A binder for this site on a SWIM-type domain-containing protein from Sulfolobaceae had to meet two surfaces at once: strands mixing aromatic and polar side chains, and a helix whose hydrophobic residues lay among acidic ones. All structures and changes in binding described here were computed, and none was checked by experiment.

Target sequence: MISTQIPKSYVKSVSVFYTLGEGIIISADVQSRTRRDVTHYSRIVVDPLTMKIVKESCSCEAGAFHRKCWHIKLLEQLIESDRDLREKIEKAREEMMAIEEDIVSWG

Starting minibinder, 81 residues: SREVLRRMVEIQVETAERYGPSDRAIRVIVRRLKELGFSDRLARRLSKMFIENLRYGRPYTPREIGQMQADFILDVKRRHQ

In silico complex, binder last:
Amino acid sequence: MISTQIPKSYVKSVSVFYTLGEGIIISADVQSRTRRDVTHYSRIVVDPLTMKIVKESCSCEAGAFHRKCWHIKLLEQLIESDRDLREKIEKAREEMMAIEEDIVSWG
Amino acid sequence: SREVLRRMVEIQVETAERYGPSDRAIRVIVRRLKELGFSDRLARRLSKMFIENLRYGRPYTPREIGQMQADFILDVKRRHQ
């Protein structure tokens, strides 16, 4: 099995929420490995219909050039390895579906 | 329906300006959206999501979040006519 160690001390926070018209947002503040007083805002957008990643961005130098940086790869690995995070993502999808159903029946 | 959604956005922006992204703001928005004719469940879901997005959805402003919700609602209603 090929795996990368997830240095949890580098991830300062993780949030999962749904933004109508955008998708499921997974965002994190990730500490820079080269500049210890710097954190980067990493963001992944998941399409609730396909559950596939459709956007990625990070405030780091590589992210500024729209390249897939280490911080994004770490966040993707965290999504795959952290059951509580995956449960939050599924709950966000369920909330989107419920809101759409309520809108359809409203009015 | 467009007028109701425009009023929804104004309520959301006014409430966020007054109370910040707080639990009190959620309760105020829910009440006022119900007064506009939103169902209890829809008002609760939209309000909770609005405040959650304001708390964690950098760099969006309250007006941007509200407008995204309004646009989504219009799109859903259009698709189901």

Each mutant of the binder was compared with the reference, the best design up to that point. Mutations were carried forward only when a mutant became the reference.

## Mutant 1

The mutation p.Gly37Leu replaced a loop glycine whose backbone hydrogen-bonded to target Trp106. Predicted binding was essentially unchanged. Leucine kept the bond and lay against the tryptophan, but binder Phe38 lost contact with it, perhaps cancelling the gain.

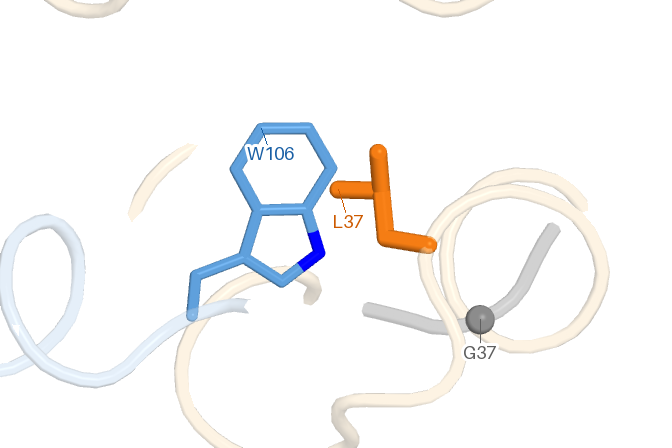
The p.Gly37Leu site beside target Trp106, with the old residue gray, the new orange and the target blue. In every panel, a dashed line is a polar contact in that particular model; a bond that most other predictions lack is treated as absent in the text.

## Mutant 2

In helix 3, p.Leu42Met altered a side chain touching target Asp102, Ile103 and Trp106. The modelled interface neither improved nor deteriorated. Methionine reached the same residues, apparently serving as an equivalent hydrophobic filler.

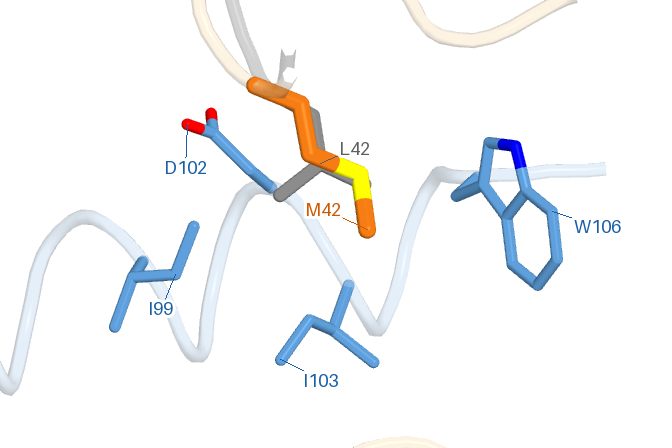
The p.Leu42Met site with target Ile99, Asp102, Ile103 and Trp106.

## Mutant 3

Two helix 3 residues changed in p.Arg45Leu/p.Glu52Asp. Arg45 had touched target Ala98 and Ile99 and paired with Asp102, while Glu52 lay against target Phe17, near the like-charged Glu95. The modelled interface improved, and this mutant became the reference.

Leu45 gave up the salt bridge and nestled against target Glu95, Ala98 and Ile99; the shorter Asp52 only grazed Phe17. Binder Arg41 also gained a salt bridge to target Glu101. Better nonpolar packing, less repulsion or both may have helped, but neither mutation was tested alone.

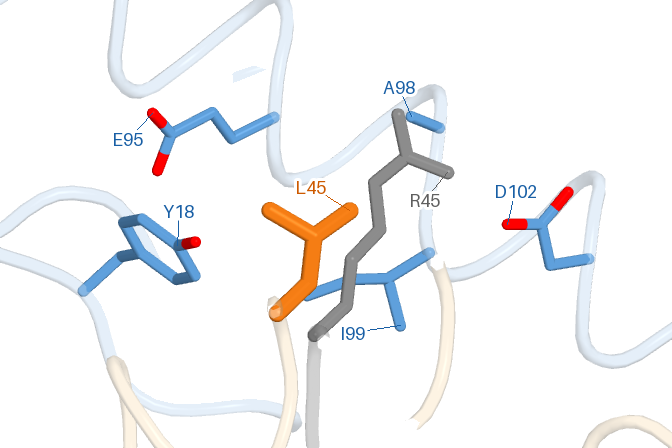
The p.Arg45Leu site with target Glu95, Ala98, Ile99 and Asp102.

## Mutant 4

The loop glycine replaced in p.Gly57Gln had only brushed target Phe17 and Tyr41. Predicted binding was reduced. Glutamine contacted Phe17 and hydrogen-bonded to target Thr19 and Arg43, but binder Asn53 lost its Phe17 contact and binder Tyr56 its backbone bond to Tyr41. The loop may have needed glycine's conformational freedom.

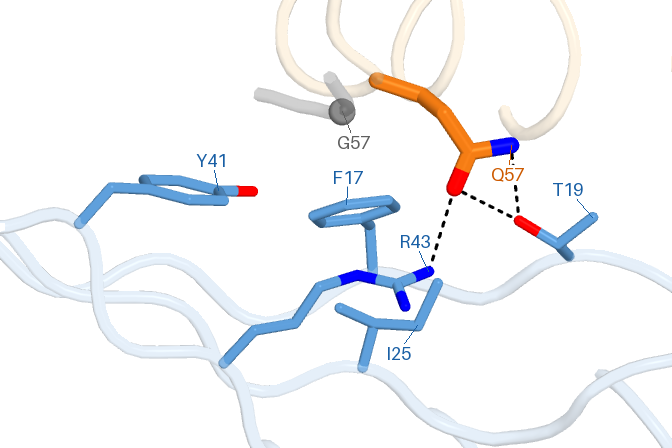
The p.Gly57Gln site with target Phe17, Thr19, Tyr41 and Arg43.

## Mutant 5

In helix 3, p.Lys48His/p.Met49Tyr replaced a lysine paired with target Glu95 and a methionine touching target Tyr18, Thr19 and Leu20. The modelled interface deteriorated sharply. His48 made no lasting contact, while Tyr49 met target Tyr18 and Ile99 and hydrogen-bonded to Glu95. Binder Asn53 lost its bond to the Tyr18 backbone. The missing charge, the added bulk or both could have been responsible.

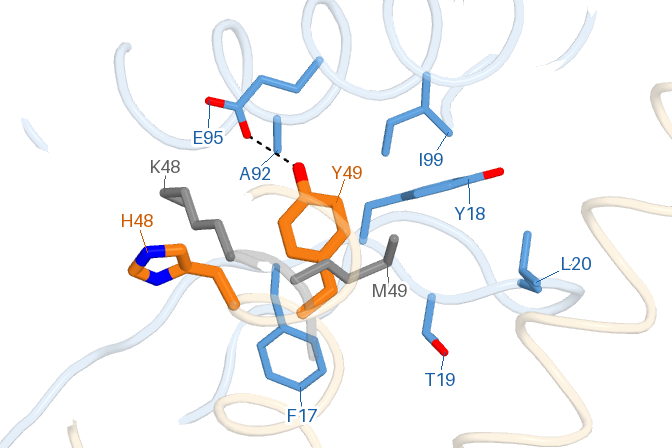
The p.Lys48His/p.Met49Tyr sites with target Tyr18, Leu20, Glu95 and Ile99.

## Mutant 6

The loop mutation p.Arg58Trp removed an arginine that paired with target Asp29 and leaned on Tyr41. Predicted binding stayed about level. Tryptophan instead contacted target Phe17, Ile25 and Arg43, and this packing plausibly offset the lost salt bridge.

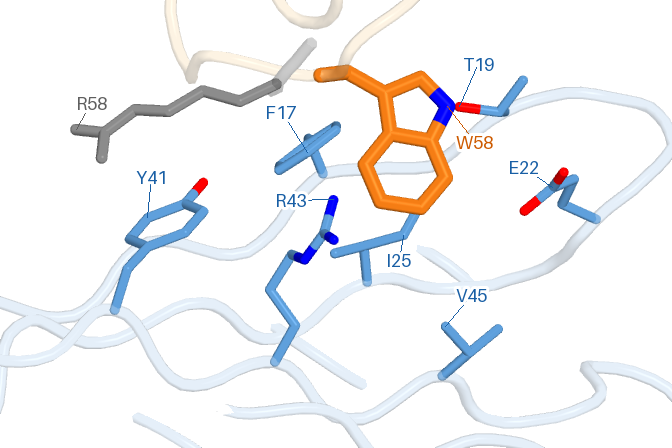
The p.Arg58Trp site with target Phe17, Ile25, Tyr41 and Arg43.

## Mutant 7

In p.Ser39Lys/p.Asn53Trp, the original loop serine had scarcely reached target Asp102. The helix 3 asparagine had touched target Phe17 and hydrogen-bonded to Thr19 and the Tyr18 backbone. The pair was predicted to diminish binding. Lys39 found no stable partner, and Trp53 merely rested on Thr19. Lost hydrogen bonds were a likely cause, although the two effects were not separated.

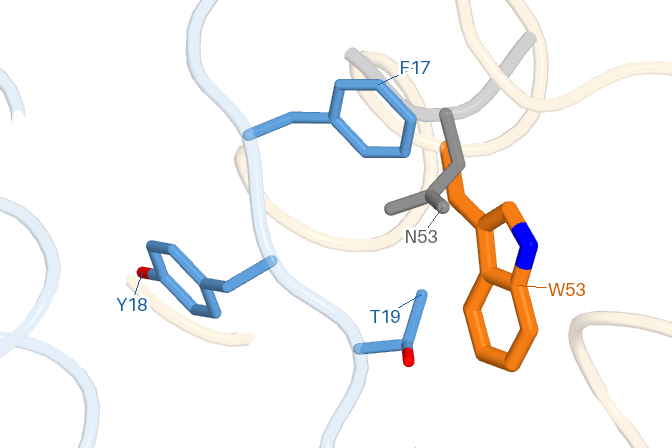
The p.Asn53Trp site with target Phe17, Tyr18 and Thr19.

## Mutant 8

Two helix 3 leucines were exchanged in p.Leu42Val/p.Leu45Phe. The first had contacted target Ile99, Asp102, Ile103 and Trp106, and the second Glu95, Ala98 and Ile99. Predicted binding was greatly reduced. Val42 retained only Asp102 and Ile103, while Phe45 left Ala98 and extended to target Tyr18 and Leu20. Shrinking one side chain while enlarging its neighbor may have spoiled the fit.

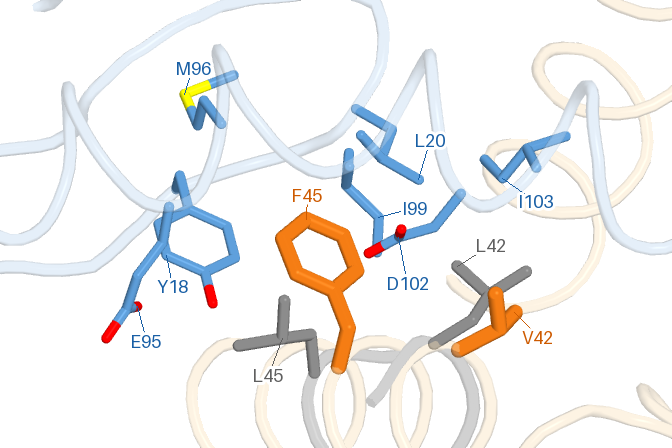
The p.Leu42Val/p.Leu45Phe sites with target Tyr18, Leu20, Ile99 and Ile103.

## Mutant 9

The pair p.Leu42Ala/p.Tyr56Phe changed the leucine spanning target Ile99 to Trp106 and a helix 3 tyrosine touching target Ser15 and Phe17, its backbone bonded to Tyr41. The modelled interface deteriorated. Phe56 preserved those contacts and added a backbone bond to target Ser27, whereas Ala42 reached only Trp106. Lost packing therefore seemed the likelier cause, though it was not isolated.

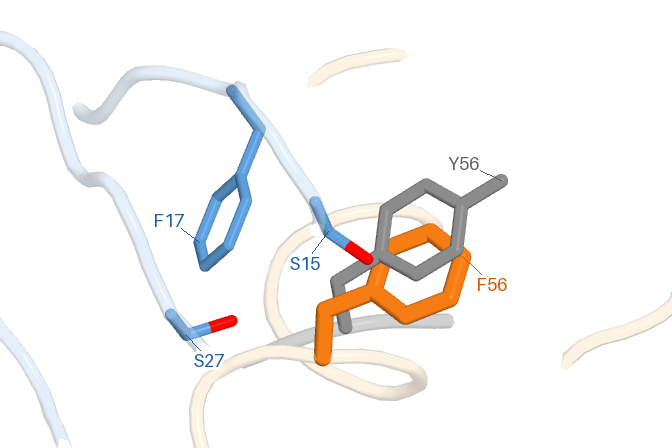
The p.Tyr56Phe site with target Ser15, Phe17 and Ser27.

## Mutant 10

With p.Lys48Arg/p.Met49Arg, arginines replaced the helix 3 partner of target Glu95 and the methionine covering target Tyr18, Thr19 and Leu20. This was predicted to diminish binding severely. Arg48 lost the salt bridge despite keeping the charge, and Arg49 touched only Tyr18. The broken pairing and a charge in largely nonpolar surroundings may both have contributed.

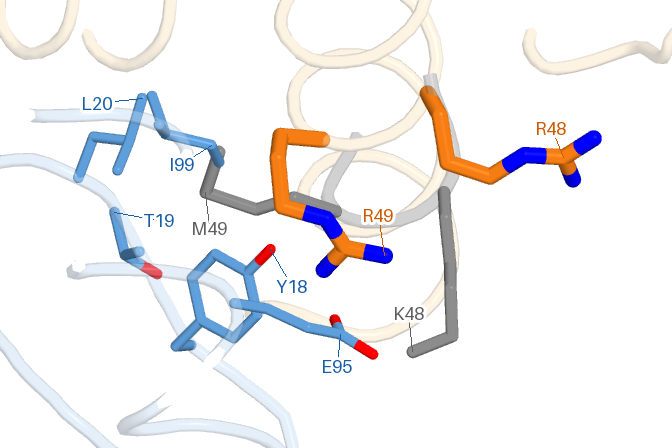
The p.Lys48Arg/p.Met49Arg sites with target Tyr18, Thr19, Leu20 and Glu95.

## Mutant 11

The mutation p.Arg58Lys shortened the loop residue that engaged target Asp29 and Tyr41. Little changed in predicted binding. Lysine kept only the Tyr41 contact, again suggesting that the Asp29 salt bridge was dispensable.

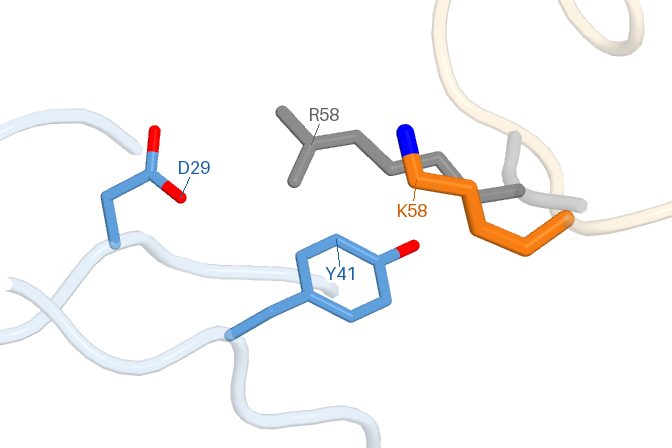
The p.Arg58Lys site with target Asp29 and Tyr41.

## Mutant 12

In helix 3, p.Arg41Asp reversed the charge of a residue that touched target Ala98 and formed salt bridges with Glu101 and Asp102. Predicted binding was reduced. Aspartate lost these contacts and sat near Asp102, probably turning attraction into repulsion.

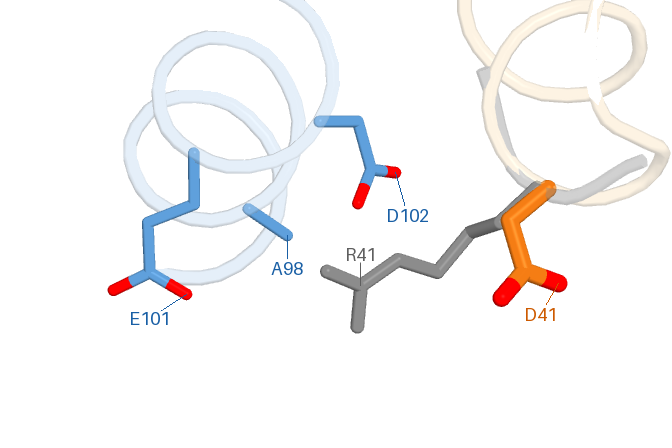
The p.Arg41Asp site with target Ala98, Glu101 and Asp102.

## Mutant 13

The helix 3 methionine against target Tyr18, Thr19 and Leu20 was trimmed by p.Met49Val. The modelled interface fared about as well as before. Valine touched only Tyr18, while binder Asn53 picked up packing against Thr19. Reduced contact at position 49 alone thus seemed insufficient to explain mutants 5 and 10.

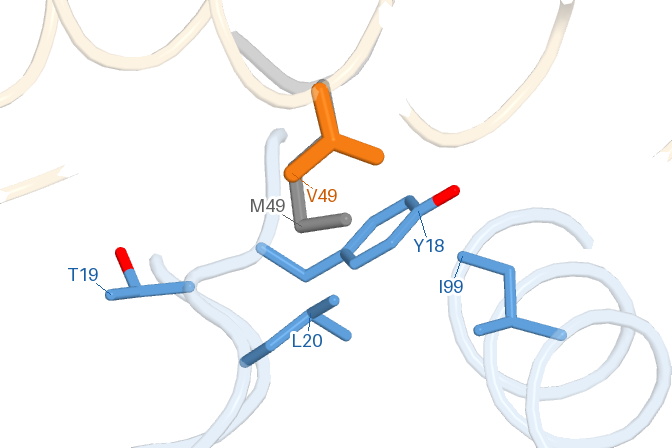
The p.Met49Val site with target Tyr18, Thr19, Leu20 and Ile99.

## Mutant 14

An aromatic ring entered helix 3 with p.Leu42Tyr, where leucine had met target Ile99, Asp102, Ile103 and Trp106. Predicted binding was about the same. Tyrosine kept all but Ile99, which binder Met49 now reached. The position apparently accepted large side chains of differing shape.

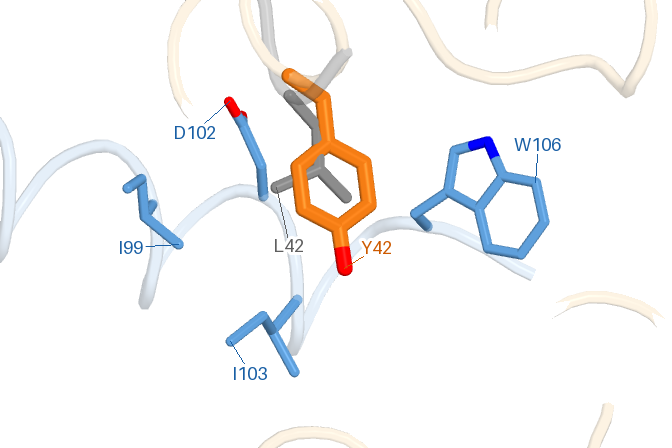
The p.Leu42Tyr site with target Ile99, Asp102, Ile103 and Trp106.

## Mutant 15

The loop proline replaced in p.Pro59Glu had made no persistent contact with the target. The mutation was predicted to boost binding, and this mutant became the reference. Glutamate lay alongside target Arg43 and formed a salt bridge with it, which probably outweighed the loss of the backbone bond between binder Tyr56 and target Tyr41.

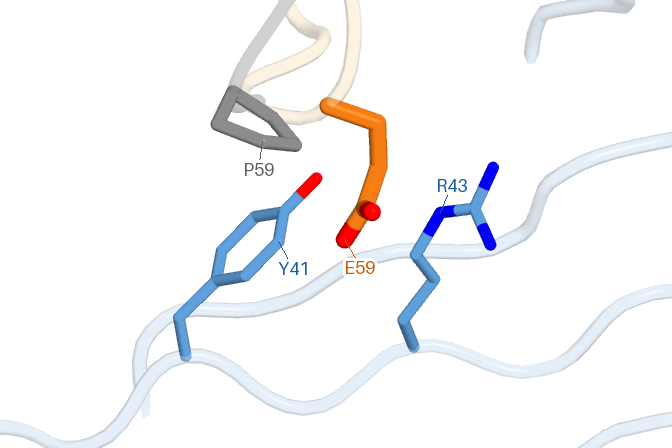
The p.Pro59Glu site with target Tyr41 and Arg43.

## Mutant 16

In helix 3, p.Asn53Met removed the amide that touched target Phe17 and hydrogen-bonded to Thr19 and the Tyr18 backbone. The modelled interface deteriorated. Methionine contacted Phe17 and Thr19 but made neither bond. As with tryptophan, packing appeared to be a poor substitute for these polar interactions.

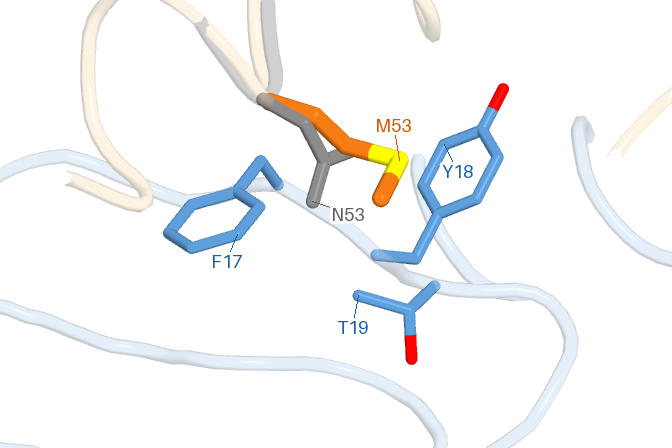
The p.Asn53Met site with target Phe17, Tyr18 and Thr19.

## What the predictions favored

The best design carried p.Arg45Leu/p.Glu52Asp/p.Pro59Glu. Its predicted binding was much improved over the start, and its interface was modelled with confidence.

Final sequence: SREVLRRMVEIQVETAERYGPSDRAIRVIVRRLKELGFSDRLARLLSKMFIDNLRYGREYTPREIGQMQADFILDVKRRHQ

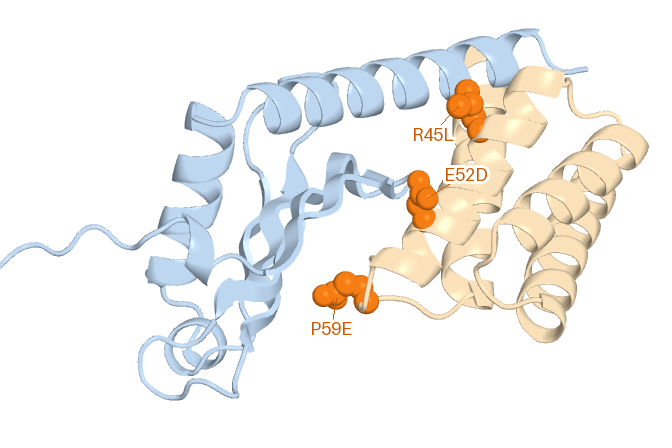
The final complex, with the target pale blue, the binder pale orange and side chains differing from the start as orange spheres.

Along the target's acidic helix, the predictions favored nonpolar binder residues (Leu42, Leu45, Phe72, Ile73 and Val76) bordered by positive ones (Arg41, Lys48 and Arg79), although the helix 4 positions, 72 to 79, were never varied. Leucine at 45 was favored together with the shorter acid at 52. Against the strands, the preferred binder residues were a hydrogen-bonding asparagine at 53, glycine at 57 and glutamate at 59, opposite target Arg43.

Binder position 42 tolerated methionine or tyrosine, 49 valine, and 58 lysine or tryptophan. The models argued against an acid at 41, glutamine at 57 and hydrophobic replacements at 53. On the less certain evidence of paired mutations, they also disfavored small residues at 42, phenylalanine at 45, replacing Lys48, and tyrosine or arginine at 49.